Antibody mutations against the RNA-binding protein KhpA

The target is KhpA from unclassified Elusimicrobiota, possibly a single domain of it: MKEAMCYLLNNLLEKREQAEIEYEEQGSISRFKIKVDPADRGKIIGKDGKIIRSLRNIFSIVGRKNNKKVFIEIV

The starting antibody Fv, numbered sequentially along each chain, with its residues marked heavy or light to distinguish them from the target's: VH: QVQLVESGPEMRKPGESLKISCKTSGYASKLVVFAWVRQLPGKGLQWMGIILPFFSLTRYHPSVQGHVTMSTDSSLTTAYLQWSSLKASDTGIYYCARGDIFEALPNGGASWGQGTLVTVSS VL: DIQLTQSPDSLAVSLGERATINCKSSQSLLDDQDDEYLLAWYQHKSGQPPKLLFFWASTRASGVSDRFSGSGSGTDFTLTIDNLQAEDVALYYCQHTFDFPYNFGQGTKLEIK

Structure prediction before any mutation:
């Protein structure tokens, strides 16, 4: 899951090298904590939150394949 | 703007196989999402399933699980819907929809094919 | 599975009047992370593919007239068409994307009175 997120963020972000992705699995829960350059924050959130909601939806689908509930926080 | 062109109308007998297609006429993407939606005679719309090639993920509605197969070509520009053994109850119109992972839209996106009429009768 | 029940099954409304279509879910469609309801509305005219009208209950899709509005929360959702026009004659569906399978409602037929 972390590698997939890295790939997707590389398609969104301008300052990719400044992106920090923390990924943690504990029991049935998977958590992403994503820190990006302030200039890229709008790109990961998108207009009306469209991008971040799409990411949450997609990773929810992927997580269910592995019996995981996925949380994505932009810090 | 992406255009989707579905394969033409099909007539088959029960027990025959069939593979229909939905071809993108524009930009190819690894991050594509395809969905299939059908309308059976006298019925409303039914979501059949979704395929996300980037994640190697396919999910089917339980009513078609084991009866149909959804797939794509290697270039991710064409989606397929396939039956190994058609039933008369498969008669209906089959729509494909396409989008990408970054779209928060149902059924993968707002791009739809024109529909494929499938008729299965003795 | 989450079931969506639309009401009415059909309605006839005079030109220029308001049409109201309801959709009820068997459970809440609220997304824990985004405080949004994962409910969409579609228009389906004979001989055409389905057309997305709204997603997240109230967010208008591109190219959709401002005569249409989507609202609701929890399990109860509404599509409203103001100033009804002849081109609005169609079948209307709600659909959820909360969990698989992404079921549609049974549909509502809208006609001119």

Every structure and binding effect described here is a computational prediction, not a measurement.

1. Is the heavy Phe54Tyr mutant predicted to bind the target worse than the starting design? Yes, worse. In CDR-H2, phenylalanine lies against the target's helical Ala4, Tyr7 and Leu8. Tyrosine loses Leu8, though heavy Ser56 gains a backbone hydrogen bond to Lys65. The added hydroxyl probably suits this greasy patch poorly. The starting design remains the template for further mutations.

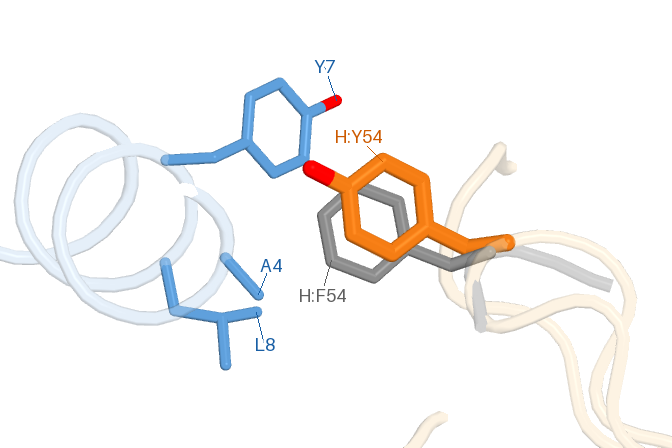
Heavy Phe54Tyr beside Ala4, Tyr7 and Leu8, with the old side chain gray, the new one orange and target residues blue. Only one of the repeated predictions is pictured each time, with dashes for its possible hydrogen bonds; the text goes by what most predictions agree on, which may be fewer bonds.

2. Should light Phe100Pro be considered a predicted gain-of-binding mutation? No, its effect is about neutral. This CDR-L3 phenylalanine rests on Ile61, which proline hardly reaches, and light Phe98 loses its backbone hydrogen bond to Arg64. Light Tyr102 comes into contact with Ile61, which may compensate. The template is unchanged.

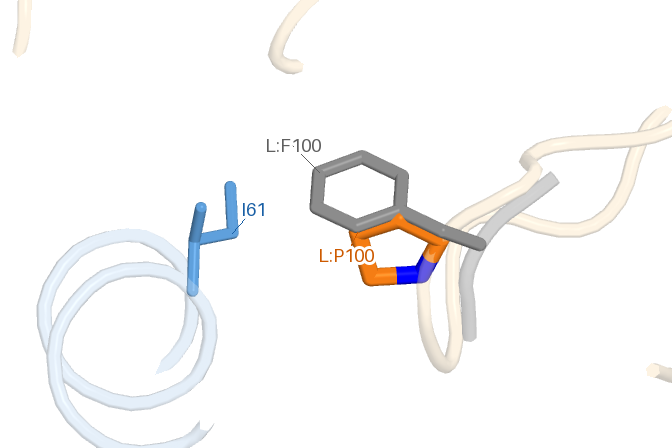
Light Phe100Pro near the target's Ile61.

3. Does the heavy Phe54Leu mutant lose predicted affinity? No, it gains affinity. Leucine covers Ala4, Tyr7 and Leu8 just as phenylalanine does. Elsewhere, light Leu38 and light Thr97 engage Asn57 and light Tyr102 meets Ile61, while heavy Phe55 leaves Ile58 and heavy Phe102 leaves Asn11. A smaller nonpolar side chain may let the light chain settle more closely on the target. This mutant becomes the template.

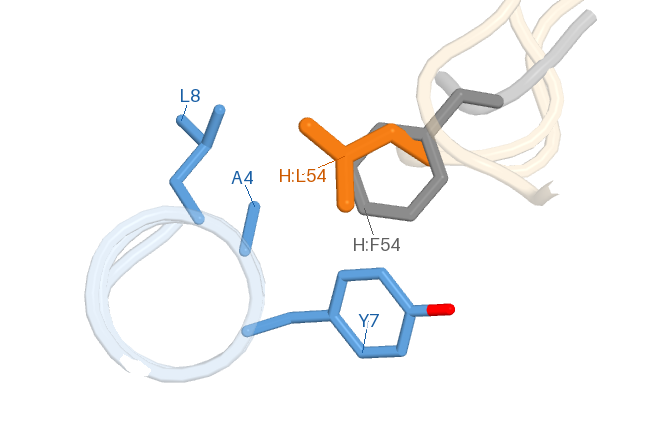
Heavy Phe54Leu with the target's Ala4, Tyr7 and Leu8.

4. If heavy Leu52Trp is the only difference from the template, does predicted binding stay the same? No, it falls sharply. The CDR-H2 leucine touches Ile58, and tryptophan adds Ile61. However, heavy Leu31 loses Leu8, heavy Leu54 loses Ala4, and heavy Glu103 loses its backbone hydrogen bond to Ser54. The bulky ring seems to prop its neighbors away from the target, so leucine stays.

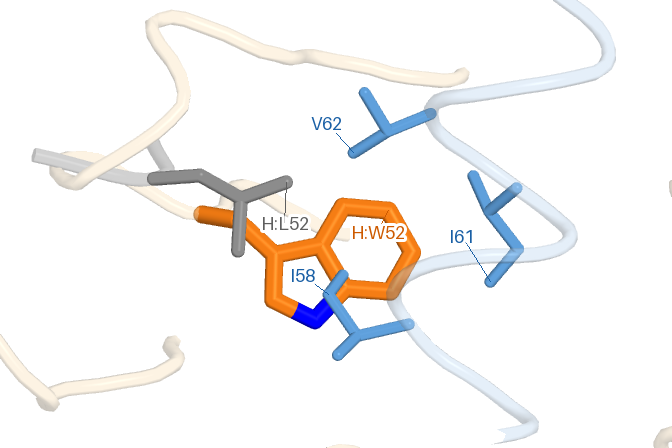
Heavy Leu52Trp with the target's Ile58, Ile61 and Val62.

5. Does light Thr97Glu improve predicted binding? No, it makes binding worse. The backbone of this CDR-L3 threonine hydrogen-bonds to Asn57, whereas glutamate only grazes Asn57 and Ile61. Light Leu38 also slips off Asn57, and heavy Glu103 and heavy Ala104 lose their backbone bonds to Ser54. The longer, charged side chain may disturb how the loops sit together. Threonine is kept.

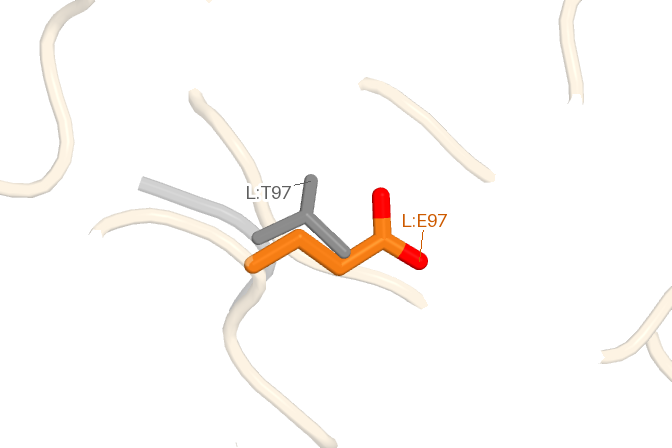
Light Thr97Glu, with no target residue close enough to be drawn.

6. Is the light Asp32Glu mutant expected to bind worse? No, about equally. In CDR-L1, aspartate forms a salt bridge with Lys69 on a target strand. Glutamate has the same charge but is longer, and it scarcely meets the lysine. This bridge apparently contributes little, as is common for exposed ion pairs. The template keeps aspartate.

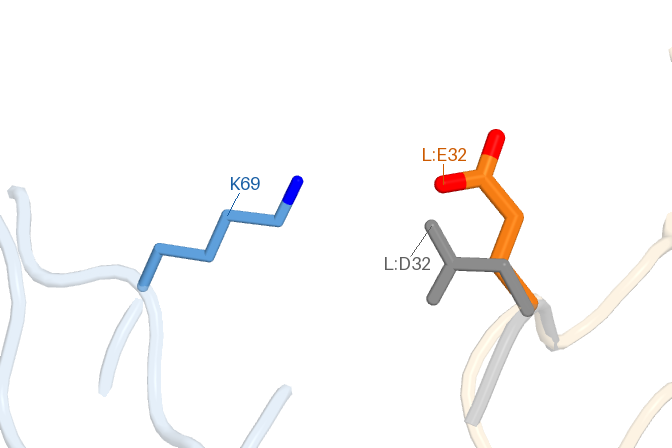
Light Asp32Glu near the target's Lys69.

7. Does heavy Phe55Ile count as a gain-of-binding mutation in the predictions? No, it loses a great deal of binding. This CDR-H2 ring spans Ala4, Phe59 and Val62, linking two helical stretches of the target. Isoleucine reaches only Ala4 and Leu8. Heavy Leu54 and heavy Leu57 lose contacts too, and heavy Arg59 ends up near the like-charged Lys65. Being hydrophobic is apparently not enough without the ring's reach, and the mutation is dropped.

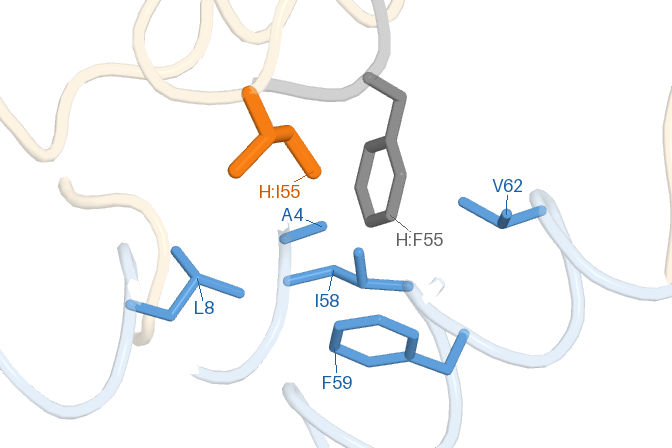
Heavy Phe55Ile among the target's Ala4, Leu8, Ile58, Phe59 and Val62.

8. Does the heavy Leu54Trp mutant lose computed affinity? Yes, a large amount. Tryptophan keeps Ala4 but gives up leucine's contacts with Tyr7 and Leu8. Other CDR-H2 residues pick up Ile61 and Lys65, while contacts with Asn11, Leu55 and Asn57 disappear elsewhere. Leucine fares best at this position, then phenylalanine, with the larger tyrosine and tryptophan behind, which suggests that space is limited. Leucine remains.

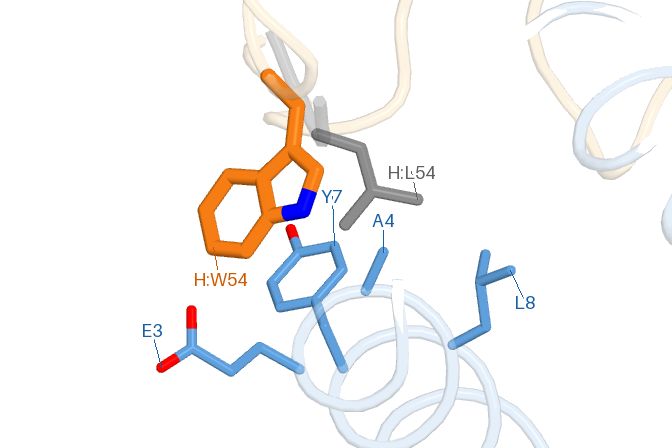
Heavy Leu54Trp with the target's Glu3, Ala4, Tyr7 and Leu8.

9. With light Leu38His as the only change, is binding predicted to hold steady? No, it decreases. The CDR-L1 leucine leans on Asn57, and histidine keeps that contact and adds a hydrogen bond. In the same loop, though, light Gln33 loses its packing on Arg56 and its bond to the Ile72 backbone, and light Asp34 loses its salt bridge to Arg56. These losses probably outweigh the new bond, and the template stands.

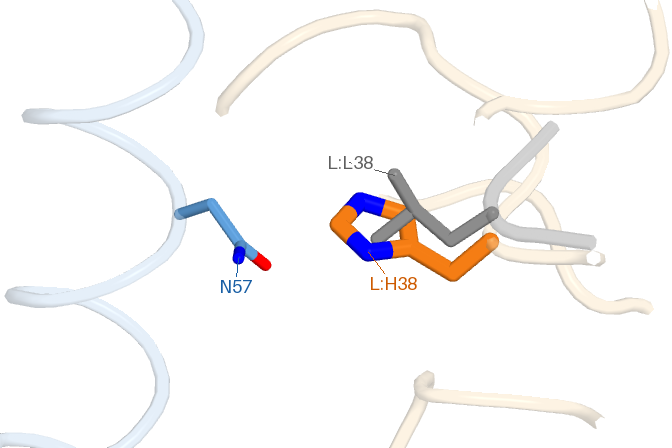
Light Leu38His beside the target's Asn57.

10. Is light Thr97Val expected to improve binding? No, it weakens it. Valine has nearly threonine's shape, with a methyl in place of the hydroxyl, yet the backbone bond to Asn57 is lost and only glancing contact with Asn57 and Ile61 is left. Heavy Ile101 also leaves Ile58. Since glutamate fares worse too, a small side chain with a hydroxyl may be what positions this backbone. Threonine stays.

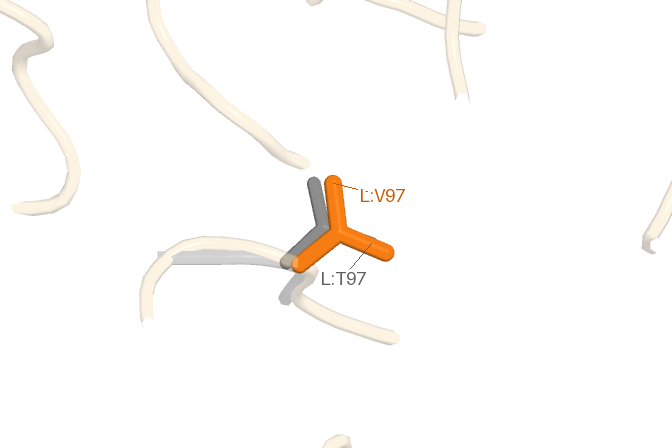
Light Thr97Val, with no target residue near enough to appear.

11. Is the heavy Leu57Phe mutant going to bind worse, as modelled? Yes, worse. In the template, this CDR-H2 leucine touches Lys65. Phenylalanine adds Ile61 and Val62, and heavy Phe55 regains Ile58. But heavy Leu52 loses Ile58, and light Leu38 and light Thr97 both let go of Asn57. The ring may win local contact at the expense of the overall fit, and it is not adopted.

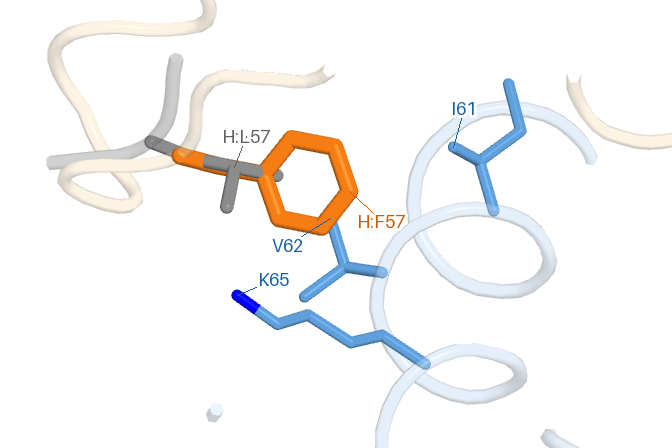
Heavy Leu57Phe with the target's Ile61, Val62 and Lys65.

12. Should heavy Phe55Leu be considered a predicted gain in binding? No, it is a large loss. Of the ring's partners, Ala4, Phe59 and Val62, leucine retains only Ala4. Heavy Leu54 loses Ala4, heavy Leu57 loses Lys65, and light Thr97 loses its bond to Asn57. Both aliphatic replacements miss Phe59 and Val62, suggesting that the ring anchors the loop there. Phenylalanine is retained.

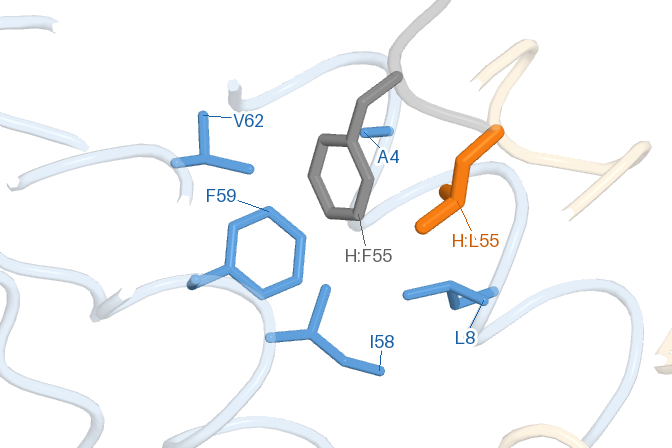
Heavy Phe55Leu among the target's Ala4, Leu8, Ile58, Phe59 and Val62.

13. Does the heavy Glu103Ser mutant lose predicted affinity? No, affinity is roughly preserved. This CDR-H3 residue hydrogen-bonds to Ser54 through its backbone, which serine does as well, so the acidic side chain seems dispensable. Heavy Arg59 moves near the like-charged Lys65 with no evident net cost. The template keeps glutamate.

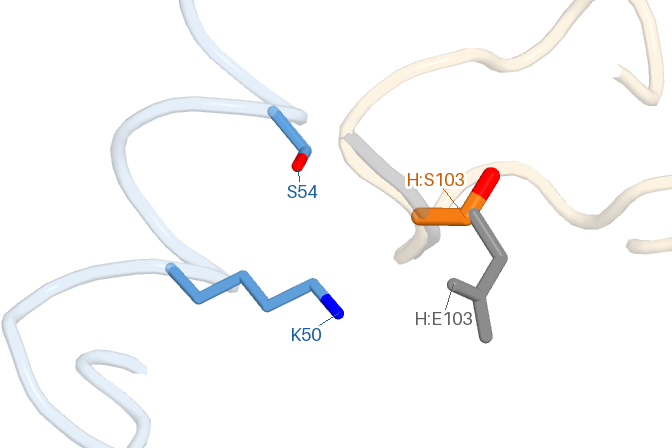
Heavy Glu103Ser near the target's Lys50 and Ser54.

14. If light Tyr102Leu is the only difference from the template, does computed binding remain the same? No, it increases. The CDR-L3 tyrosine presses on Ile61, while leucine only brushes it. Light Phe98 gains packing on Arg64, but light Asp99 loses its salt bridge to Arg64 and light Glu36 its packing on Arg53. These contacts do not readily explain the gain, though a smaller side chain may ease crowding. This mutant becomes the template.

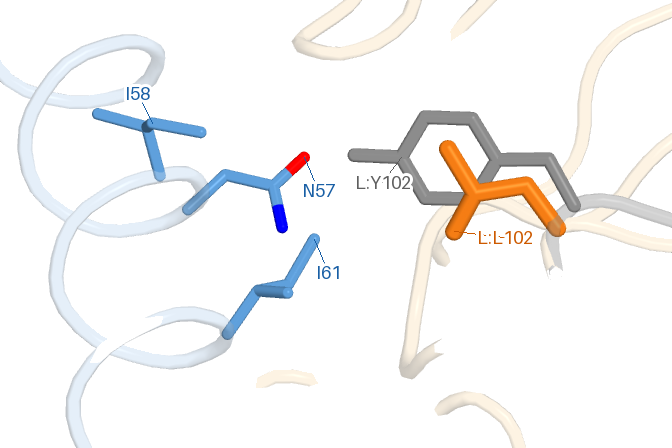
Light Tyr102Leu near the target's Asn57, Ile58 and Ile61.

15. Does heavy Leu57Phe improve predicted binding on this new template? No, it makes binding worse here too. Phenylalanine keeps leucine's contact with Lys65 and adds Val62, while heavy Phe55 reaches Met1 and light Phe100 reaches Lys65. With only gains in contact, the cause of the decline is unclear. Leucine is kept, having fared better on both templates.

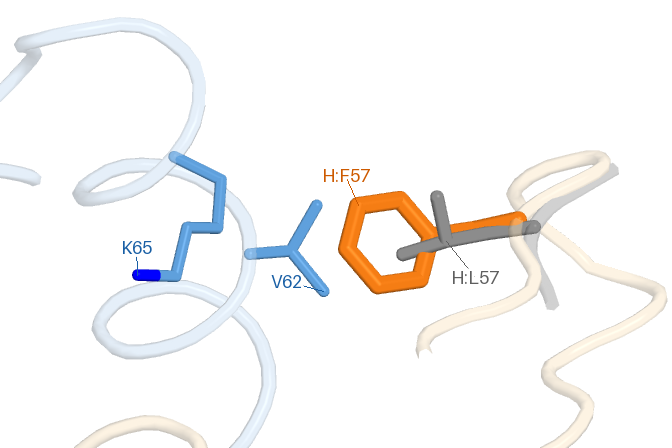
Heavy Leu57Phe with the target's Val62 and Lys65.

The best design overall carries heavy Phe54Leu and light Tyr102Leu. It has a confidently modelled interface and is predicted to bind far better than the start: VH: QVQLVESGPEMRKPGESLKISCKTSGYASKLVVFAWVRQLPGKGLQWMGIILPLFSLTRYHPSVQGHVTMSTDSSLTTAYLQWSSLKASDTGIYYCARGDIFEALPNGGASWGQGTLVTVSS VL: DIQLTQSPDSLAVSLGERATINCKSSQSLLDDQDDEYLLAWYQHKSGQPPKLLFFWASTRASGVSDRFSGSGSGTDFTLTIDNLQAEDVALYYCQHTFDFPLNFGQGTKLEIK

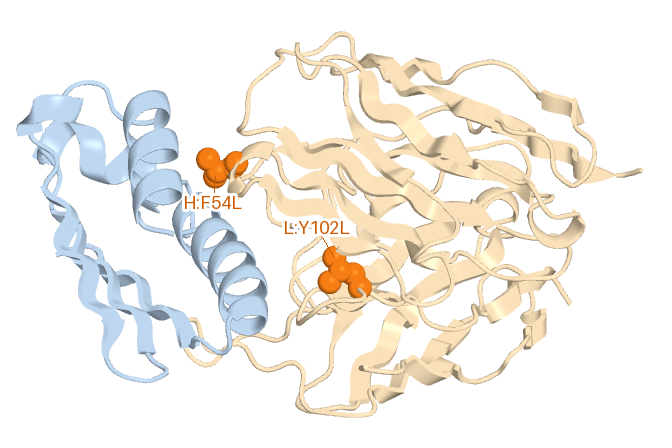
The whole final complex, with the target pale blue, the binder pale orange and side chains that differ from the start as orange spheres.

Against KhpA, the predictions favor closely fitted hydrophobic side chains on the target's helices. Heavy position 55 needs the reach of phenylalanine to cover Ala4, Phe59 and Val62. Leucine is preferred at heavy 54 against Ala4, Tyr7 and Leu8, at heavy 52 against Ile58, and at heavy 57 against Lys65. Heavy Leu31, heavy Ile101 and heavy Phe102 extend this nonpolar surface, although their replacement is untested, and the CDR-H3 backbone bonds to Ser54.

On the light chain, the predictions favor threonine at 97 and leucine at 38, both meeting Asn57, and leucine over tyrosine at 102. Light Gln33, light Asp34 and light Glu36, also untested, supply polar partners for Arg53, Arg56 and the nearby strand. Light 32, light 100 and heavy 103 each tolerate the substitution tried. The changes to avoid are larger aromatics at heavy 52, 54 and 57, smaller aliphatics at heavy 55, and a new local contact that costs established ones elsewhere.